Engineer: How does a small helical protein grip a patch where hydrophobic side chains lie among charged ones? The target is 28S rRNA (cytosine-C(5))-methyltransferase from Amniota.

Target sequence: MKVRHKVSRNEDLLAPEKAVSTAASQVPRYVRVNILKTCVDDVIEFFKRQGYAYLGKAASVEELKALSGKKFLLDLHLPELLVFPSQTDLHDNLLYTSGHIILQDKASCLPAFLLGPVAGSHVIDACAAPGNKTSHLAAILKNKGQIFAFDVDPKRVATMNTLLTRAGVTGCQLVQQDFLTVDPGDRKYSRVTHILLDPSCSGSGMVTRGPGEEAAPSAERLQALAGFQRRVLSHALSFPALQRLVYSTCSLHQEENEDVVQAVLQEWGSAFRLVTAFPSWPCRGLAAFSGAESCLRASPAETLTHGFFVAVLERCREGAAAPSSLPAAAKENPQPGEGTEPGAAPKKRKKKKQRVKE

Starting binder, 81 residues: MSEEIEKAVEEIEKSGASEKAKRLLRMYVELLRALERMGKDDFWKKIVEQGGIKNPEKALERNIRFIEEFIREIQEEIKKR

Folding the sequences together gives this model.
């Protein structure tokens, strides 16, 4: 029986040289220091006393590629992220068992880092299980504020509760609920200013044992996933106090990535704008639309991570750039849409103007 | 954790050892206590199983020796002052 909550890992290396050069053997072992329980210097000292040589902060991707033996580095991009040679097994390490370190791929650390909420913020993690991004949010918040973490599956919620308890997370409400059914007008969420959205996807960016074993999804499957992802993203943008959102997937497919962002911005582009995610990051979004380069992508070959996509959206500042020159865009739309829909439709029966400042 | 380790930890906490050394020792003691609880508490056992520790008794022995070595290092540093 396959373990449902286990992320894809290549446990055996196959003989082909190409499989080794493009598979999990290229991706380093990334370790996030859990700053709720410890600090980077203490973890570095712990590993040094275990016989590891600390080589300092990485200066380049080439240095990460060359890492071998009982050596480790601080990552060149992300604070509190340590880098060990690929295939290093730390699962027996008591720091891992106690929650002082989190074994988390570098790409998976980007969404919480780029969301960047300040201590005291109210934050949603919309598709949270198994909870590594949730614990990262809590660390960034220093356990101050409120996290609402959603997942529909009771088994995944139970796993997430264990993970978060081990990590020392407080101030997190675990909600077994489909995020699409959460009422953005509920007073409980009236202070939510930040949303991390990492919805279900094809998983095509995850490193696997064999090429093509997880066959490319059909066009119908991709469109179904993209449709769901558009609905979840639009729903998230409808939260009234939202200021900043990160959309991420572990998909390589443009349909789930740039196309979803573009489609949602057609509806929400007057209220939210795409911002440049991590300007110094080398790999950008595919040229699917003007501005897609503000998104980032990650891959084993180029960034030494799993395949990944990130887009950052921010609410437009009211009054900062009043658009007065386009008469076709001005002033109409007092009518709401009719109908009750389960998705985050822009049409509502209650007729009220939506203003960014409300 | 042995009474001898507990006494040494208390003595080091009251000593002139650096705050870094005291903080690291506290972390190791916390880790050791968590490992010792694993067979007594279903919650900790579940955490150990998810963490992948295959031989917790050998892990405990190894960490006890490591703490003892670290205690001796701190005690030697204090003597040098």
């Amino acid at each position: 029986m396959k373990v449902r909550h286990k992320v894809s890992r290549n446990e055996d290396l196959l003989a082909p040289e190409k499989a080794v050069s493009t598979a999990a053997s290229q991706v380093p072992r990334y370790v996030r220091v859990n700053i709720l329980k410890t600090c980077v210097d203490d973890v570095i000292e712990f590993f040094k006393r275990q016989g590891y040589a600390y080589l300092g902060k990485a200066a380049s991707v080439e240095e990460l590629k060359a890492l071998s033996g009982k050596k480790f580095l601080l990552d060149l991009h992300l604070p509190e992220l340590l880098v060990f040679p690929s295939q290093t097994d730390l699962h027996d390490n008591l720091l891992y068992t106690s929650g002082h370190i989190i074994l988390q791929d570098k790409a998976s650390c980007l969404p919480a880092f780029l969301l960047g909420p300040v201590a005291g913020s109210h934050v949603i993690d919309a598709c949270a299980a198994p909870g590594n991004k949730t614990s990262h949010l809590a660390a960034i918040l220093k356990n101050k504020g409120q996290i609402f973490a959603f997942d529909v599956d009771p088994k995944r919620v139970a796993t997430m509760n264990t993970l978060l308890t081990r990590a020392g997370v407080t101030g997190c409400q675990l909600v077994q609920q489909d995020f699409l059914t959460v009422d953005p007008g509920d007073r409980k969420y009236s202070r939510v200013t930040h949303i991390l959205l990492d919805p279900s996807c094809s998983g095509s960016g995850m490193v696997t044992r064999g090429p093509g074993e997880e066959a490319a999804p059909s066009a119908e499957r991709l469109q179904a996933l993209a449709g769901f992802q558009r609905r979840v993203l639009s729903h998230a943008l409808s939260f009234p106090a939202l200021q900043r959102l990160v959309y991420s997937t572990c998909s390589l497919h443009q349909e789930e990535n740039e196309d979803v962002v573009q489609a949602v911005l057609q509806e929400w582009g007057s209220a939210f704008r795409l911002v440049t995610a991590f300007p110094s990051w080398p790999c950008r979004g595919l040229a699917a639309f003007s501005g897609a380069e503000s998104c980032l992508r990650a891959s084993p070959a180029e960034t030494l991570t799993h395949g990944f996509f990130v887009a950052v959206l921010e609410r437009c500042r009211e009054g900062a750039a009043a658009p007065s020159s386009l008469p076709a865009a001005a002033k109409e739309n007092p009518q709401p849409g009719e109908g009750t829909e389960p998705g985050a439709a822009p049409k509502k029966r209650k007729k009220k103007k939506q203003r960014v400042k409300e | 954790m042995s009474e001898e380790i507990e006494k040494a930890v208390e003595e080091i906490e009251k000593s002139g050892a650096s705050e870094k050394a005291k903080r690291l020792l506290r972390m190791y003691v916390e880790l050791l206590r968590a490992l010792e609880r694993m067979g007594k508490d279903d919650f900790w056992k579940k955490i150990v199983e998810q963490g992948g520790i295959k031989n917790p008794e050998k892990a405990l022995e190894r960490n006890i020796r490591f703490i003892e070595e670290f205690i001796r290092e701190i005690q030697e540093e204090i003597k040098k002052r």

Analyst: It must cover nonpolar surface without stranding charges. Every structure here is a model, so every binding effect is a prediction.

Engineer: Binder Ile47 rests against target Arg166. True or false: mutating Ile47 to Tyr barely changes predicted binding.

Analyst: True. Tyrosine adds a hydrogen bond to Arg166, but binder Phe43 leaves target Thr165, perhaps offsetting it. The starting design remains the parent, our best so far.

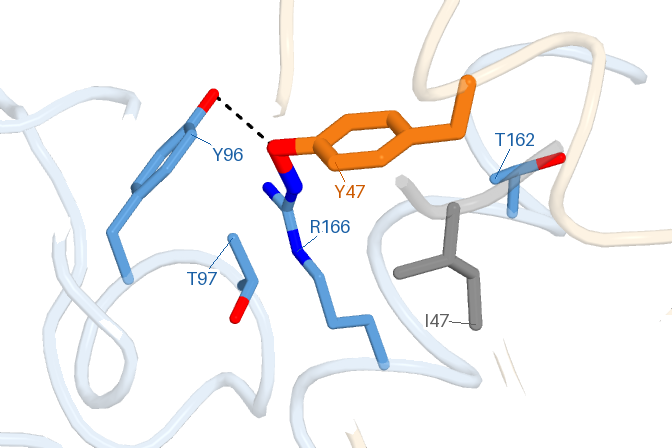
Ile47 to Tyr near target Arg166, with the old side chain gray, the new orange and target residues blue. Dashes in these pictures mark polar contacts in a single prediction; some don't hold up in repeat predictions, and the text doesn't count them.

Engineer: Binder Leu35 touches target Leu94, and Arg62 grazes target Asp92. Is the predicted effect of Leu35 to Ile with Arg62 to His positive, negative or null?

Analyst: Essentially null, so the parent stays. Isoleucine preserves the hydrophobic contact, and histidine only brushes target Gln50.

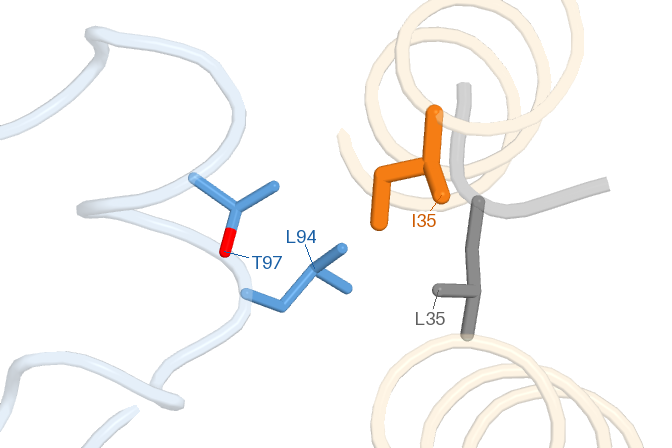
Leu35 to Ile near target Leu94 and Thr97.

Engineer: Binder Arg23 forms a salt bridge with target Asp42, and Phe43 meets target Thr165. How does Arg23 to Met with Phe43 to Asn change predicted affinity?

Analyst: It probably lowers it, and no reliable pose emerges. Losing either the charge or the ring could be responsible. Both mutations are dropped.

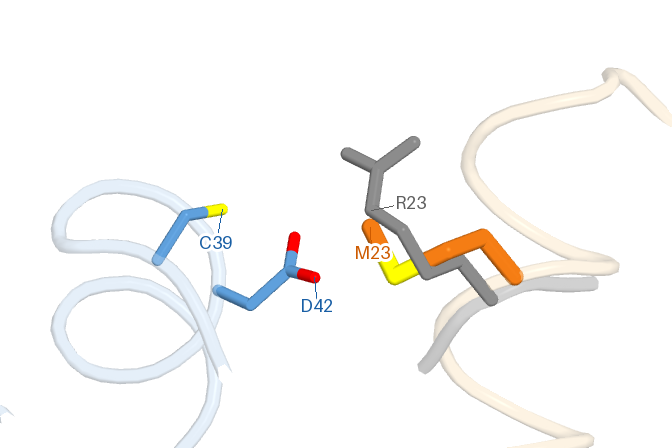
Arg23 to Met, overlaid on the parent's pose, near target Cys39 and Asp42.

Engineer: Binder Asn63 touches target Leu94. True or false: Asn63 to Tyr barely changes predicted binding.

Analyst: False; it improves greatly, making this the parent. Tyrosine spans target Leu94 and Phe46, plausibly covering them better than a small polar amide. Binder Phe66 also reaches Phe46, and Trp44 reaches target Ser98.

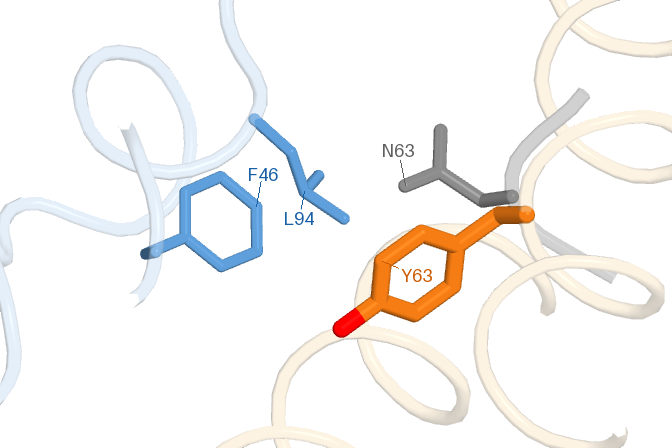
Asn63 to Tyr near target Phe46 and Leu94.

Engineer: Binder Ala34 has no stable contact. Is Ala34 to Phe positive, negative or null for predicted affinity?

Analyst: Positive, and carried forward. The ring reaches target Leu94, Thr97 and Ser98, apparently filling unused space, although binder Met38 and Trp44 lose contacts there.

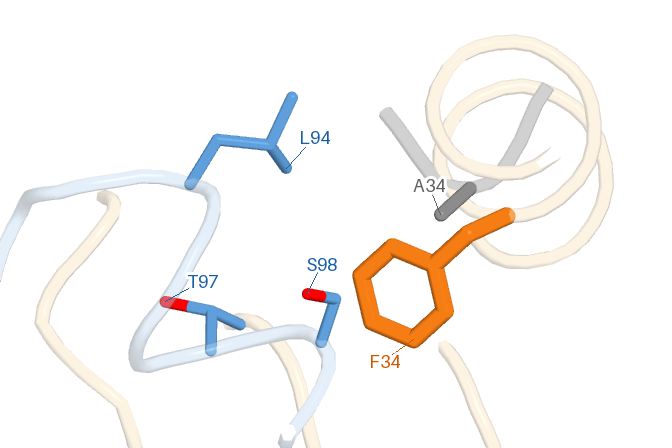
Ala34 to Phe near target Leu94, Thr97 and Ser98.

Engineer: Binder Trp44 now lacks a steady partner, Ile47 meets target Arg166, and loop residues Gly51 and Gly52 skim the surface around target His91. What do Trp44 to His, Ile47 to Gln, Gly51 to His and Gly52 to Thr do together?

Analyst: They are predicted to lower affinity, so the parent stays. Gln47 hydrogen-bonds to target Arg166, and His51 to Arg166 and Tyr96, so the contacts don't explain the decline. The loop may need glycine's flexibility, but no mutation is isolated.

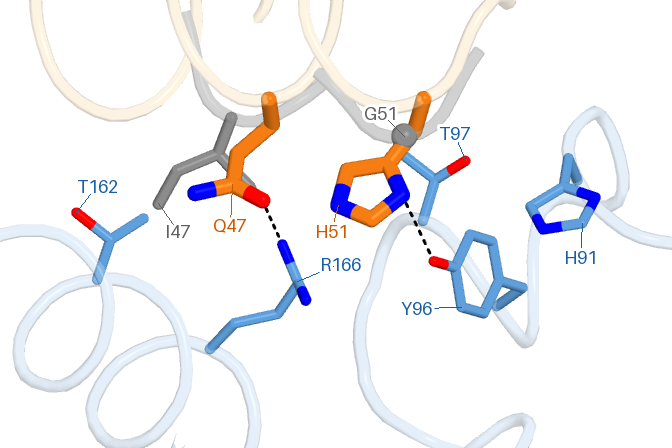
Gly51 to His and Ile47 to Gln near target Tyr96, Thr97 and Arg166.

Engineer: Binder Met27 lies against target Asp42, Phe46 and His100. True or false: Met27 to Leu barely changes predicted binding.

Analyst: True, and it isn't kept. Leucine retains only His100, but gains elsewhere, including binder Tyr28 against target Arg49, may compensate.

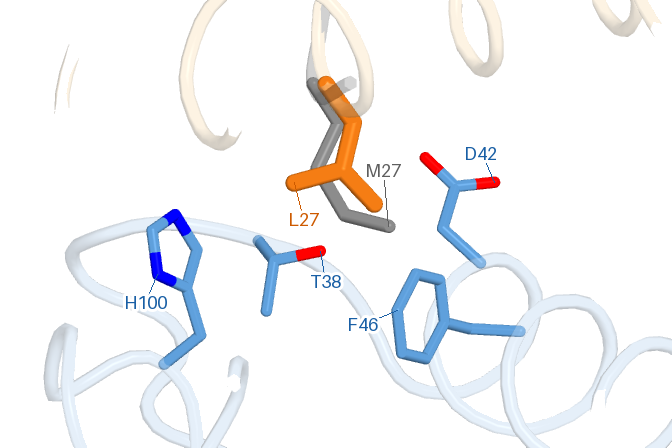
Met27 to Leu near target Asp42, Phe46 and His100.

Engineer: Binder Leu31 nestles among target Phe46, Leu94, Leu95 and His100, while Gly52 skims His91 and Asp92. Is Leu31 to Phe with Gly52 to Ser positive, negative or null?

Analyst: Strongly negative in the prediction, so both are discarded. Phe31 trades Leu94 for Ser98, Ser52 settles against His91, and binder Met27 loses Phe46. The ring may crowd the pocket, though replacing glycine could also matter.

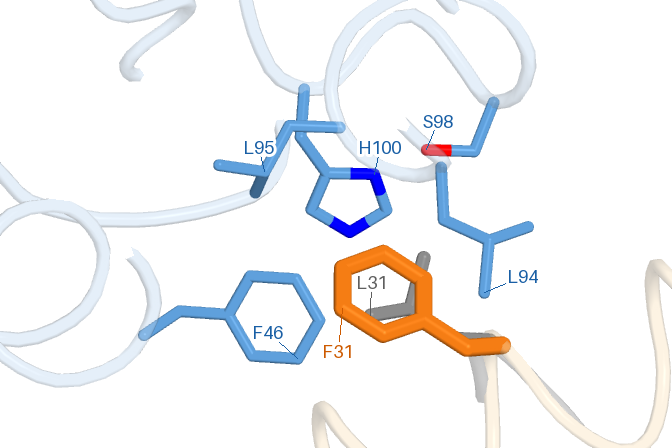
Leu31 to Phe near target Phe46, Leu94, Leu95, Ser98 and His100.

Engineer: Binder Lys20 now hardly reaches target Glu45, and Tyr63 covers target Phe46 and Leu94. How does Lys20 to Arg with Tyr63 to Met change predicted affinity?

Analyst: It probably raises it, giving a new parent. Arg20 forms a salt bridge with Glu45, while flexible Met63 keeps both hydrophobic partners. Either could explain the gain.

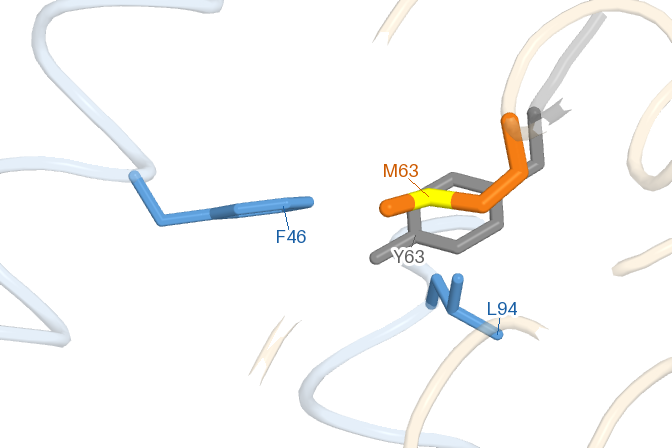
Tyr63 to Met near target Phe46 and Leu94.

Engineer: Binder Met27 touches target Asp42, Phe46 and His100; Tyr28 touches Phe46, Phe70 touches Arg49, and Ile78 has no stable partner. True or false: combining Met27 to Phe, Tyr28 to Phe, Phe70 to Leu and Ile78 to Leu barely changes predicted binding.

Analyst: False; it improves, and all are kept. Phe27 exchanges target Phe46 for Thr38, Phe28 adds Arg49, Leu70 scarcely reaches Arg49, and Leu78 stays clear. The rings may fit better, but contacts shift elsewhere too, and the credit can't be divided.

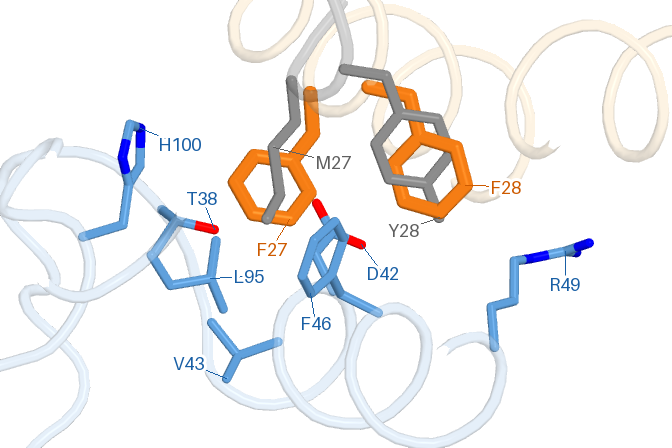
Met27 to Phe and Tyr28 to Phe near target Thr38, Asp42, Phe46, Arg49 and His100.

Engineer: Binder Arg23 touches target Cys39 and pairs with Asp42. Is Arg23 to Tyr positive, negative or null?

Analyst: Strongly negative in the prediction, with no dependable pose, so arginine stays. Tyrosine, like methionine earlier, lacks positive charge, suggesting that the salt bridge anchors the binder.

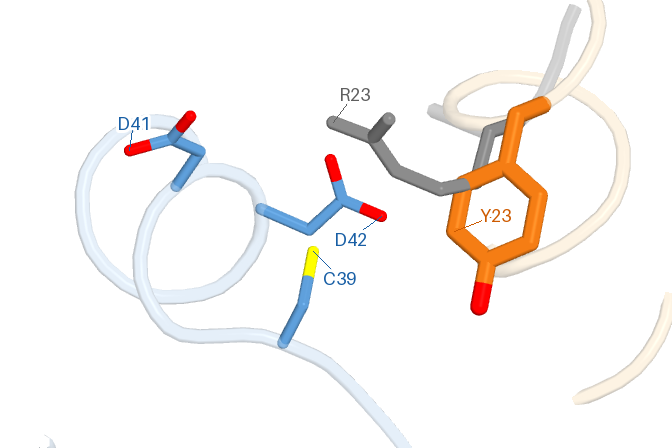
Arg23 to Tyr, overlaid on the parent's pose, near target Cys39, Asp41 and Asp42.

Engineer: Binder Leu35 leans on target Leu94. How does Leu35 to Lys change predicted affinity?

Analyst: It probably lowers it sharply, so leucine stays. Lysine finds no steady contact, binder Ile53 leaves Leu94, and Arg20 loses its salt bridge. Since isoleucine was tolerated, this spot seems to need a nonpolar side chain.

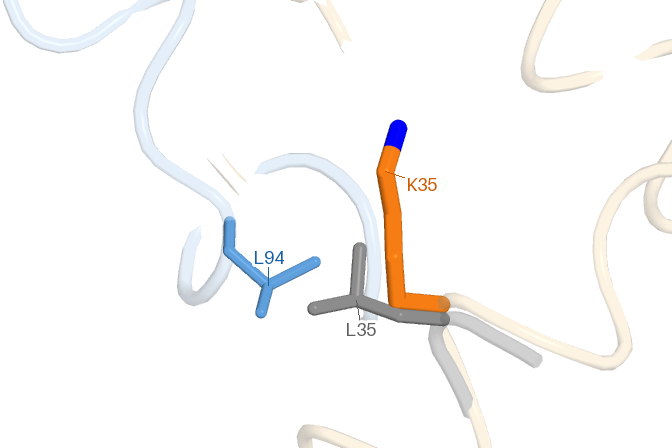
Leu35 to Lys near target Leu94.

Engineer: Binder Leu70 grazes target Arg49. True or false: Leu70 to Gly barely changes predicted binding.

Analyst: True, so the parent stands. Glycine is similarly marginal to Arg49, and binder Phe27 picks up target Phe46. Leucine apparently contributes little here.

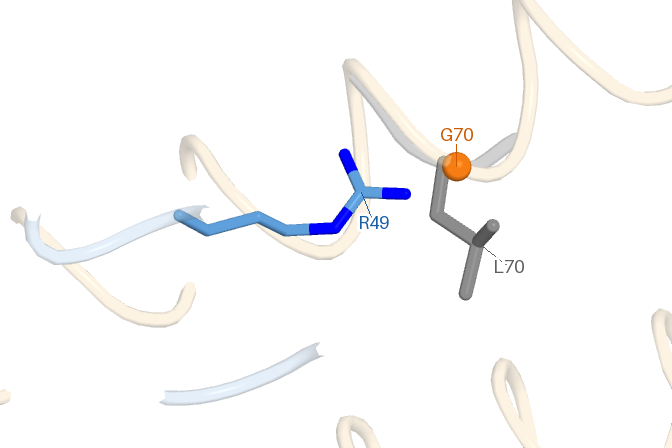
Leu70 to Gly near target Arg49.

Engineer: Binder Arg23 pairs with target Asp42, and Glu73 with Arg49. Leu24 touches target Asp42 and Glu45, and Met63 touches Phe46 and Leu94. Are Arg23 to Tyr, Leu24 to Glu, Met63 to Leu and Glu73 to Leu together positive, negative or null?

Analyst: Strongly negative in the prediction, without a trustworthy pose, so none is kept. Tyr23 alone does such damage, leaving the others unjudged, though Glu24 would face like charges and Leu73 cannot form a salt bridge.

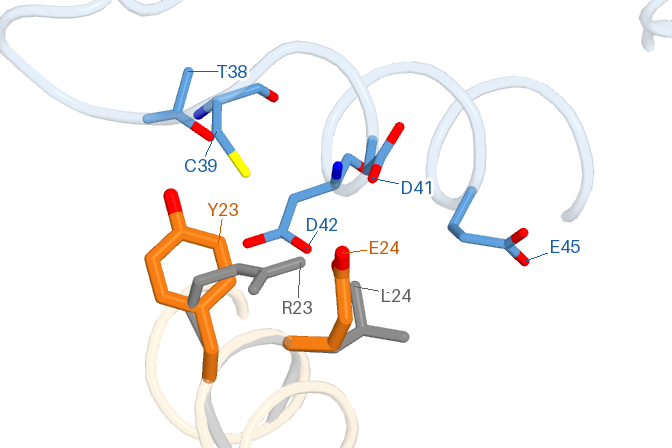
Arg23 to Tyr and Leu24 to Glu, overlaid on the parent's pose, near target Cys39, Asp42 and Glu45.

Engineer: Which design is best overall?

Analyst: The one carrying Arg20, Phe27, Phe28, Phe34, Met63, Leu70 and Leu78. It is predicted to bind far better than the start, with a confidently modelled interface.

Final sequence: MSEEIEKAVEEIEKSGASERAKRLLRFFVELLRFLERMGKDDFWKKIVEQGGIKNPEKALERMIRFIEELIREIQEELKKR

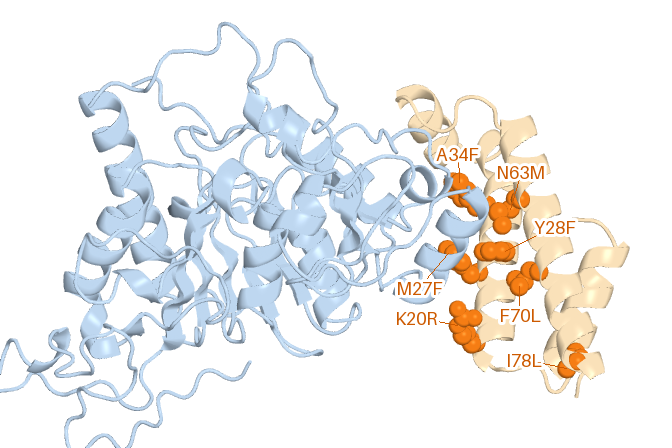
The final complex, with the target pale blue, the binder pale orange and mutated side chains as orange spheres.

Engineer: What does this target want from a binder?

Analyst: The predictions favor hydrophobic cover around target Phe46, Leu94, Leu95 and His100. On the binder, that means leucine at 31, phenylalanine at 34, leucine or isoleucine at 35, and methionine or tyrosine at 63, with phenylalanines at 27 and 28 supported only as part of a group.

Around that core, they favor complementary charges, above all binder Arg23 against target Asp42. Binder Arg20 also pairs with Glu45, and Glu69 and Glu73 with Arg49.

They argue against removing Arg23 or putting lysine at 35 and, less certainly, against enlarging Leu31 or replacing the loop glycines. Extra hydrogen bonds to target Arg166 bring no predicted gain in these designs.